The starting design is a 73-residue minibinder that lays its first helix, a loop and a strand against its target, a transglycosylase.

Target sequence: MKPVKAKCEVCEHVFRVQMLVARLSNRVDKHYFICPSCKTEFVSYYSNREMRQLQKEISELYKGFRKCYTEEQAKVIQAKIDKKDLEFKWLRDKLRTEIESNLPK

Starting design: MSPKFERLKRKRYHVLHIRNFLNGYEANKPLTIVLDKDIVGDDKRIKAMFKELADKYGATFDPKTLTINIPAQ

The two are predicted to dock like this:
């Protein structure tokens, strides 16, 4: 699967996103990427263990999607991915709020 | 094997891939996602799906450039 293609709004450079990970001291990972031209950092999301486990489950479903031969098979897998994407978004927003409320200025 | 189904599968996969990125991106800075023109083409159904996806995440889909523009928070 090709990395997502993006255009940097700071310098207009088009690039493929290469996600980087930095561990924060509270067992939370920061996921970010950098524009290779202007070096602007883009924070994508923060994750905890629950979210990383959910990402593994989603990844396994994507593998199943690649093996589909019928529309019905694809719909079943897509529905499962949709449900987990919703759960992931909820966890992401909750964690961001917790981290931002506790950040020192 | 149906070439039509393979094209549909590629299109659905592209939508899911972009949705996963948007679902993980908190939009702290503006960003433009560039869709795969070879996959999306002039398919009105897939463009409608990307429009709905962009709206769901507070972004804007441009059907001329095949981009999703994520605004600053």
């Amino acid at each position: 699967m090709k990395p997502v293609k993006a255009k940097c709004e700071v310098c207009e450079h088009v690039f493929r996103v290469q996600m980087l990970v930095a561990r924060l001291s509270n067992r939370v990972d920061k996921h970010y990427f950098i524009c290779p031209s202007c070096k602007t950092e883009f924070v994508s999301y923060y994750s905890n263990r629950e979210m990383r486990q959910l990402q593994k489950e989603i990844s396994e479903l994507y593998k199943g999607f690649r093996k589909c031969y019928t529309e019905e098979q694809a719909k079943v897998i897509q529905a499962k991915i949709d449900k987990k994407d919703l759960e992931f978004k909820w966890l992401r927003d909750k964690l961001r709020t917790e981290i931002e409320s506790n950040l020192p200025k | 094997m149906s070439p039509k189904f393979e094209r549909l599968k590629r299109k659905r996969y592209h939508v899911l891939h972009i949705r996963n990125f948007l679902n993980g991106y908190e939009a702290n800075k503006p960003l433009t996602i560039v869709l795969d023109k070879d996959i999306v083409g002039d398919d009105k159904r897939i463009k409608a799906m990307f429009k709905e996806l962009a709206d769901k995440y507070g972004a804007t889909f441009d059907p001329k450039t095949l981009t999703i523009n994520i605004p600053a928070q």

The binder's helix runs along the target's helical face around Y62 and F65, its loop crosses target S44, and its strand pairs with the backbone of target K5 and K7. All structures here, and all effects on binding, are computed rather than measured. Each mutant is built on the running best, initially the starting design.

The first mutation, K9→R, replaces a helix lysine that rests on target F65 and hydrogen-bonds to the C68 backbone. It has a neutral predicted influence on binding and is not kept. Arginine only grazes target F65 and R66, suggesting that the lysine's contacts are dispensable.

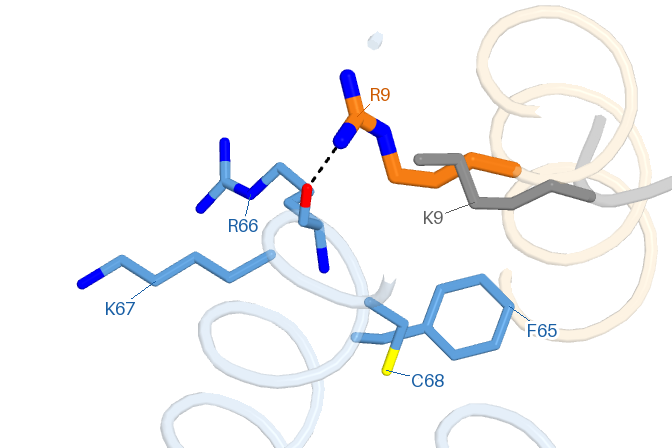
K9→R beside target F65, R66 and C68, with the old side chain gray, the new one orange and target residues blue. The close-ups each come from a single predicted structure, whose polar contacts are dashed; the discussion ignores those that don't recur across predictions.

L16→W and Y25→L change a helix leucine lying against target Y62, F65 and Q78, and a loop tyrosine against target F33 and S44. This mutant's predicted binding underperforms the running best. The tryptophan trades target F65 and Q78 for Q55, I58, D85 and F88, while the leucine loses F33. Either change could be responsible.

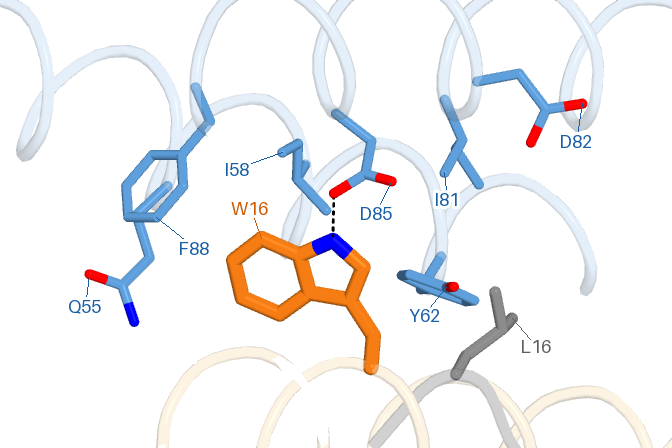
L16→W among target Q55, I58, Y62, D85 and F88.

F5→V and F21→Y alter helix rings that cover target C68 through E71 and target V4, V17 and F33, respectively. The mutant is predicted to lose much of its affinity, and has no reliable pose. Both a smaller side chain and a hydroxyl in a nonpolar patch are plausible costs.

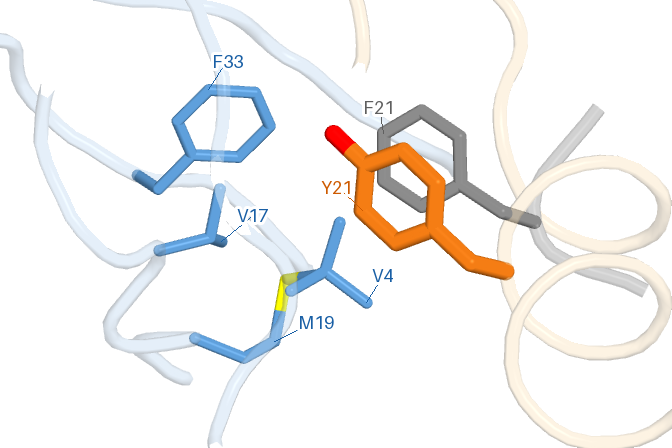
F21→Y with target V4, V17, M19 and F33.

R19→V removes a helix arginine that forms salt bridges with target D82 and D85. The mutation is predicted to disfavor binding. Valine makes no lasting contact, and binder R12 loses its bridge to target E71. The acidic patch probably needs a polar partner.

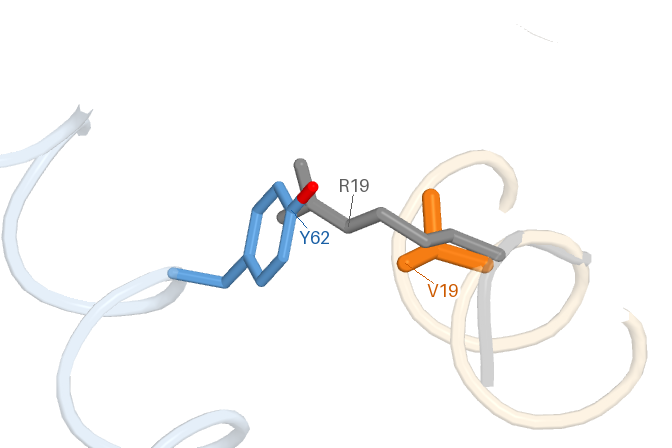
R19→V near target Y62, with the old binder laid onto the new pose.

Y13→E and L31→P replace a helix tyrosine touching target M1, Y62, F65 and R66, and a strand leucine touching target A6, F33 and F42. Modelled binding falls below the running best. Glutamate retains only target M1, whereas proline keeps the leucine's partners. Lost aromatic packing is a likely cost, though proline may also strain the strand.

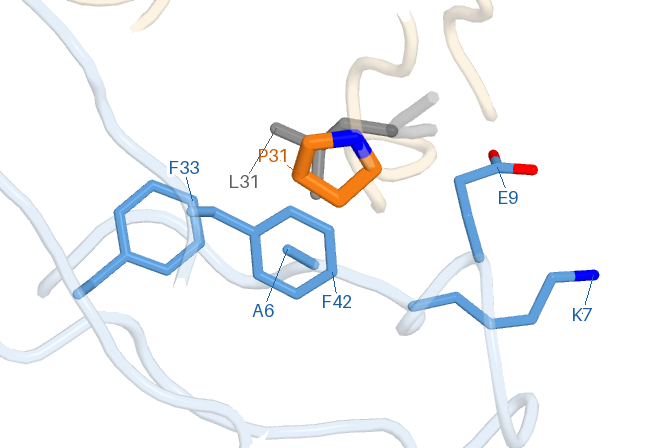
L31→P beside target A6, F33 and F42.

E26→R and L31→K change that same leucine and a loop glutamate that pairs with the target's S44 backbone, lies against R92 and forms a salt bridge with R96. Predicted affinity drops sharply, and no dependable pose emerges. Arginine may be repelled by the target's arginines, and lysine would bring charge into a hydrophobic site.

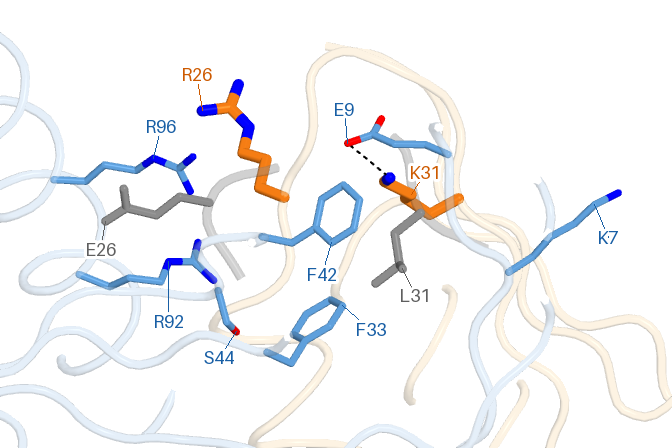
E26→R and L31→K with target F33, F42, S44, R92 and R96.

I33→S and Y57→W affect a strand residue that just brushes target V4, K5 and A6, and a second-helix residue with no stable target contact. Together they strongly disfavor predicted binding, leaving the pose uncertain. The contacts do not explain this; the binder's own fold may suffer.

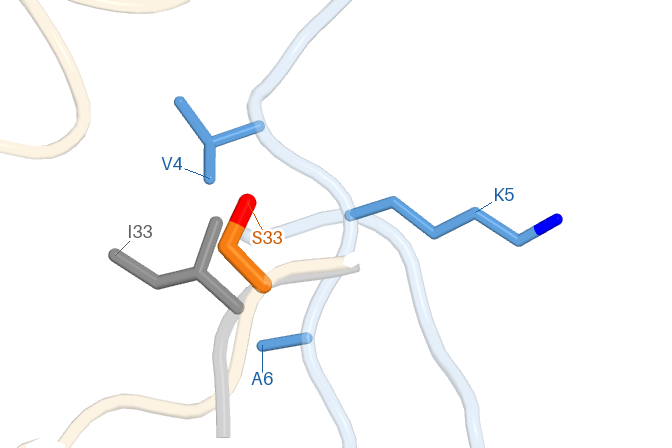
I33→S near target V4, K5 and A6, with the mutant laid onto the earlier design's pose.

Y25→W and L31→K enlarge the loop ring on target F33 and S44 and put a charge where leucine meets target A6, F33 and F42. Computed binding falls far short of the running best, with no trustworthy pose. Both mutants carrying L31→K fare badly, which casts suspicion on the lysine without isolating it.

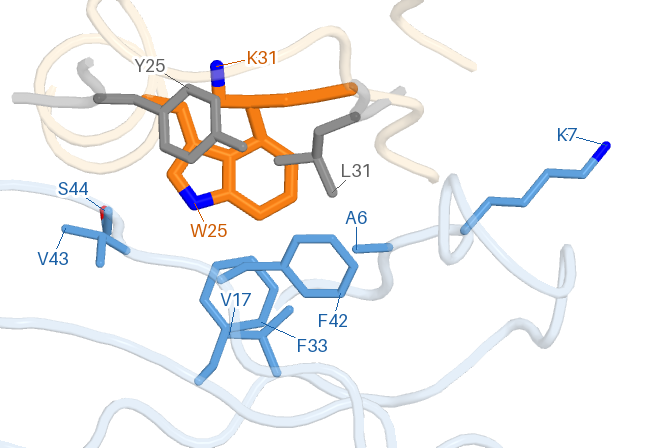
Y25→W and L31→K with target A6, F33, F42 and S44.

H17→W replaces a helix histidine that touches target M1 and V4 and hydrogen-bonds to the K2 backbone. The mutant loses predicted affinity. Tryptophan covers target M1, P3 and V4 without that bond, and binder L16 loses its bond to target Y62 and its contact with Q78. The bulkier ring may nudge the helix out of place.

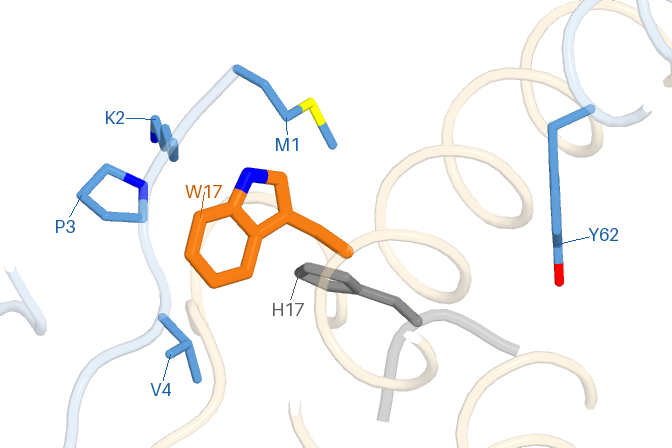
H17→W beside target M1, K2, P3 and V4.

K9→N shortens the side chain that reaches target F65 and the C68 backbone. Its expected influence on binding is neutral, and it is not kept. Asparagine bonds to the target's F65 backbone instead, again suggesting that this position tolerates different polar residues.

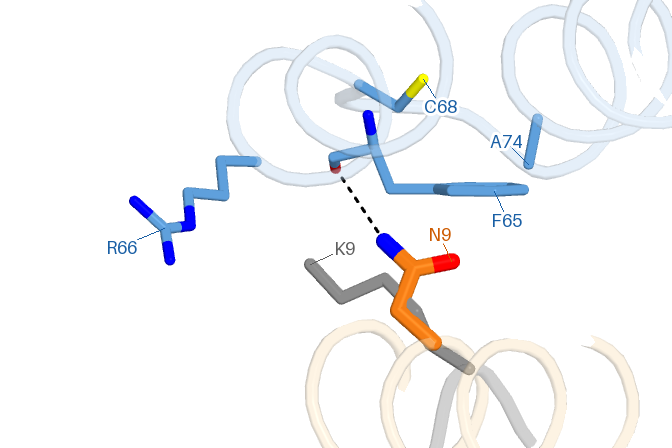
K9→N near target F65, R66 and C68.

R12→E and N20→V replace a helix arginine bonded to target E71 and Q78, and an asparagine resting on target Y62. Predicted binding greatly underperforms the running best, and the binder cannot be placed reliably. Repulsion from target E71 is a reasonable explanation, though the valine may contribute.

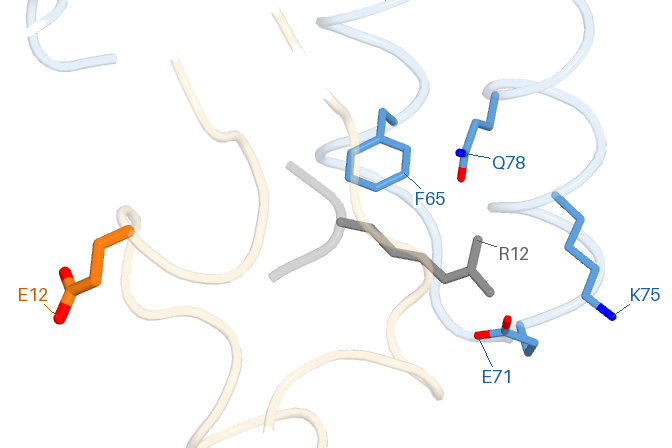
R12→E near target E71, K75 and Q78, with the mutant laid onto the earlier design's pose.

N23→L and Y57→L change a helix asparagine bonded to the target's D85 backbone and to R92, and the tyrosine that has no stable target contact. The mutant keeps its predicted affinity and is not carried forward. L23 leans on target D85 and retains its own backbone's bond to R92, so packing may compensate for the lost hydrogen bond.

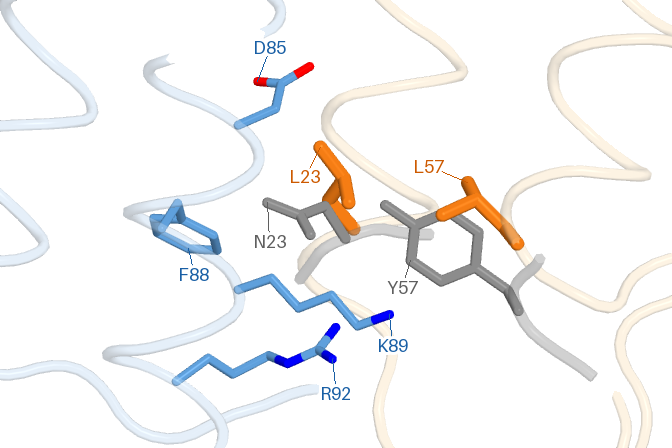
The N23→L and Y57→L mutant, with target D85, F88, K89 and R92.

M1→G and R19→Q replace the binder's first residue, which lies on target Y69, and the arginine bridging target D82 and D85. The pair strongly favors predicted binding and becomes the running best. Glycine hardly reaches target Y69, glutamine hydrogen-bonds to both aspartates, and binder Y13 gains packing against target R66. Read alongside R19→V, this suggests that position 19 needs polar contacts more than charge, although neither mutation can be credited alone.

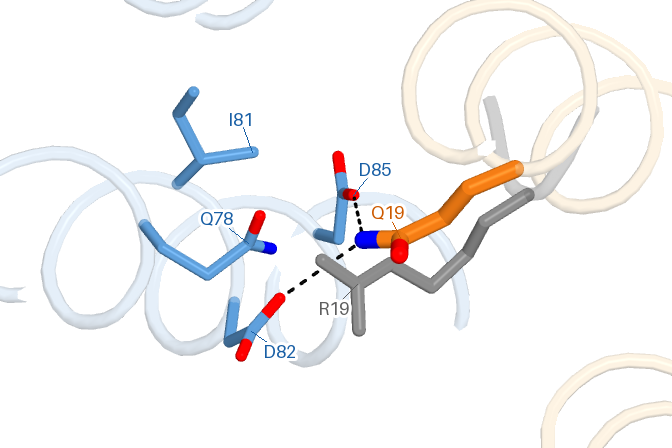
R19→Q with target Q78, I81, D82 and D85.

On this new background, Y13→N and N23→G remove the ring against target M1, Y62, F65 and R66 and the side chain against target D85. Predicted binding underperforms the running best. N13 only skims the ring's site, and G23 keeps just its backbone bond to target R92. Lost packing and a more flexible helix could both matter.

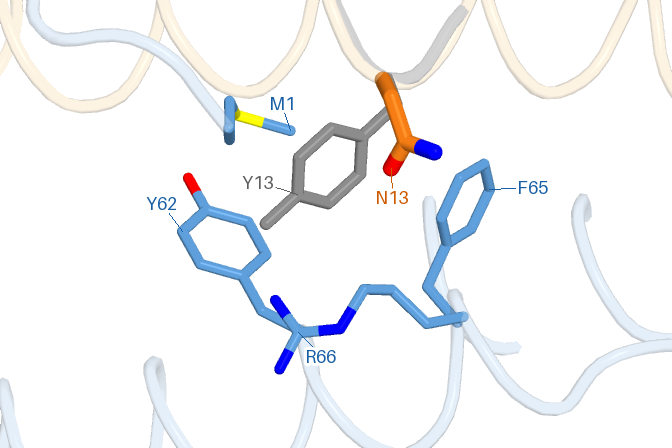
Y13→N among target M1, Y62, F65 and R66.

F5→V and K56→I change the ring covering target C68 through E71 and a second-helix lysine with no lasting target contact. The mutant is expected to lose affinity. Valine scarcely reaches target C68 and Y69, so it is probably too small for this surface, though an effect of K56→I cannot be excluded.

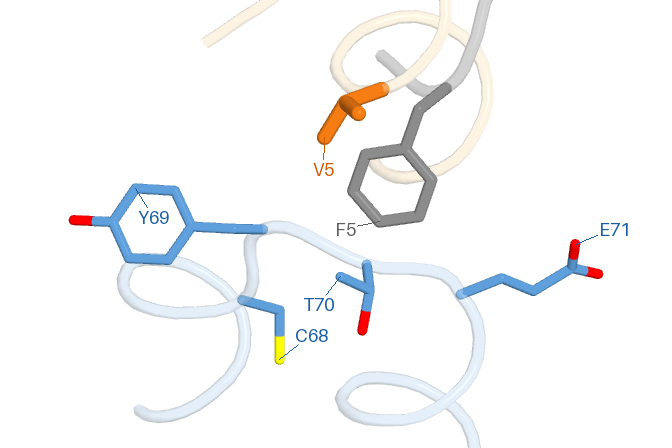
F5→V beside target C68, Y69, T70 and E71.

F21→W enlarges the helix ring seated on target V4, V17 and F33. The mutation disfavors modelled binding. Tryptophan adds target M19, but binder H17 loses target P3 and binder I18 loses target V4. The extra bulk seems to come at its neighbors' expense.

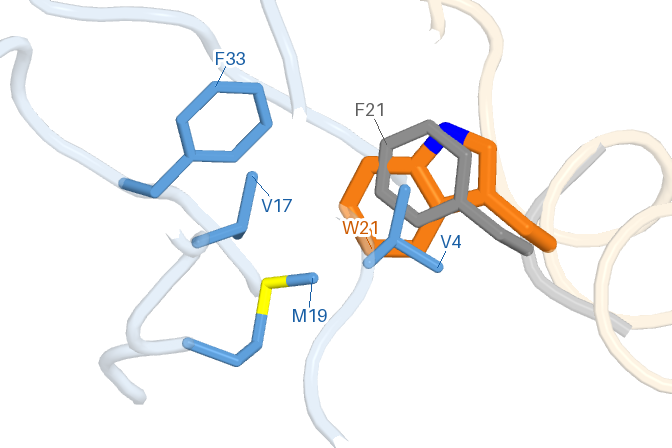
F21→W among target V4, V17, M19 and F33.

A27→I and V34→W enlarge a loop alanine that grazes target V43, S44 and R96, and a strand valine paired with target K5. Predicted binding parallels the running best, so neither is kept. Isoleucine settles against target V43, Y46 and R96, and tryptophan adds A6, K7 and V14. Binder H17 and I18 lose packing around target P3 and V4, perhaps offsetting those gains.

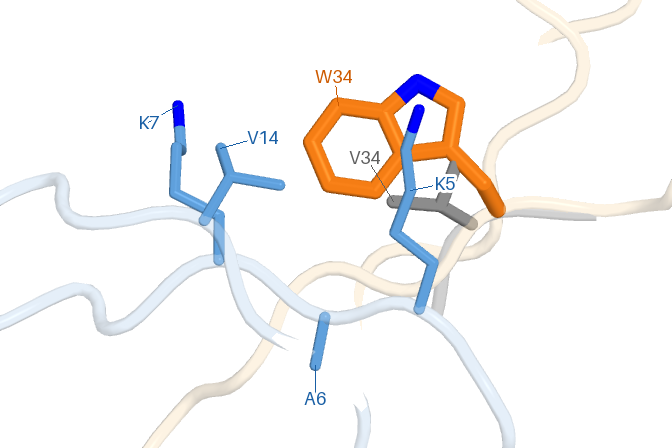
V34→W with target K5, A6, K7 and V14.

N28→Y replaces a loop asparagine that has no persistent contact with the target. The mutant gains predicted affinity and becomes the running best. Tyrosine lies against target V43, Y46 and R96, and binder E26 adds packing with target S44 and Y45, although binder G24 loses its bond to S44. The ring probably helps by covering a patch that the running best had left largely unused.

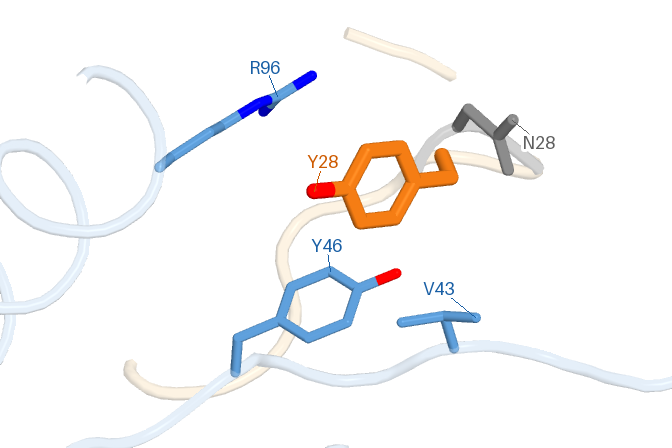
N28→Y beside target V43, Y46 and R96.

The best design overall carries M1→G, R19→Q and N28→Y. Its predicted binding is far better than the starting design's, and its interface is modelled with confidence.

Final design: GSPKFERLKRKRYHVLHIQNFLNGYEAYKPLTIVLDKDIVGDDKRIKAMFKELADKYGATFDPKTLTINIPAQ

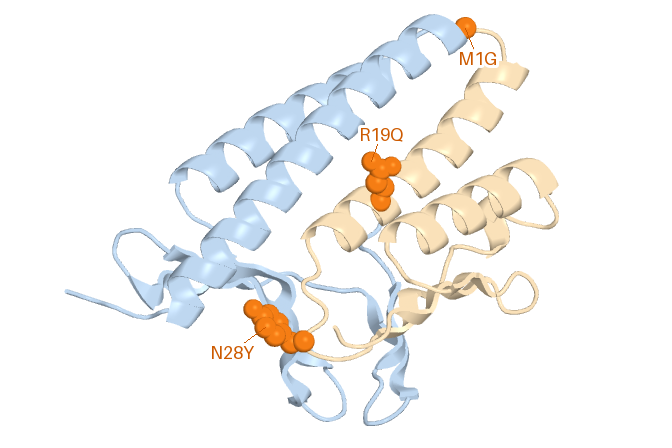
The final complex, with the target pale blue, the binder pale orange and the side chains that differ from the start as orange spheres.

Against this target, the predictions favor a binder helix with an aromatic F5 on target C68 through E71, an aromatic Y13 and aliphatic L16 on target Y62 and F65, and H17 and F21 around target V4. Size appears to matter here, since tryptophan alone at either 17 or 21 lowers predicted binding. The target's acidic residues seem best met by polar partners: binder R12 for target E71, and a hydrogen-bonding Q19, rather than valine, for target D82 and D85.

Beyond the helix, the predictions favor an acidic E26 facing target R92 and R96, an aromatic Y28 on target V43 and Y46, and Y25 and a hydrophobic L31 against target F33. Binder T32 and V34 hold the backbone pairing with target K7 and K5. Binder positions 9, 23, 27 and 34 tolerate some side-chain changes. On the less direct evidence of paired mutations, the changes to avoid are shrinking binder F5 or Y13, reversing the charge at 12 or 26, placing a charge at 31, and combining I33→S with Y57→W.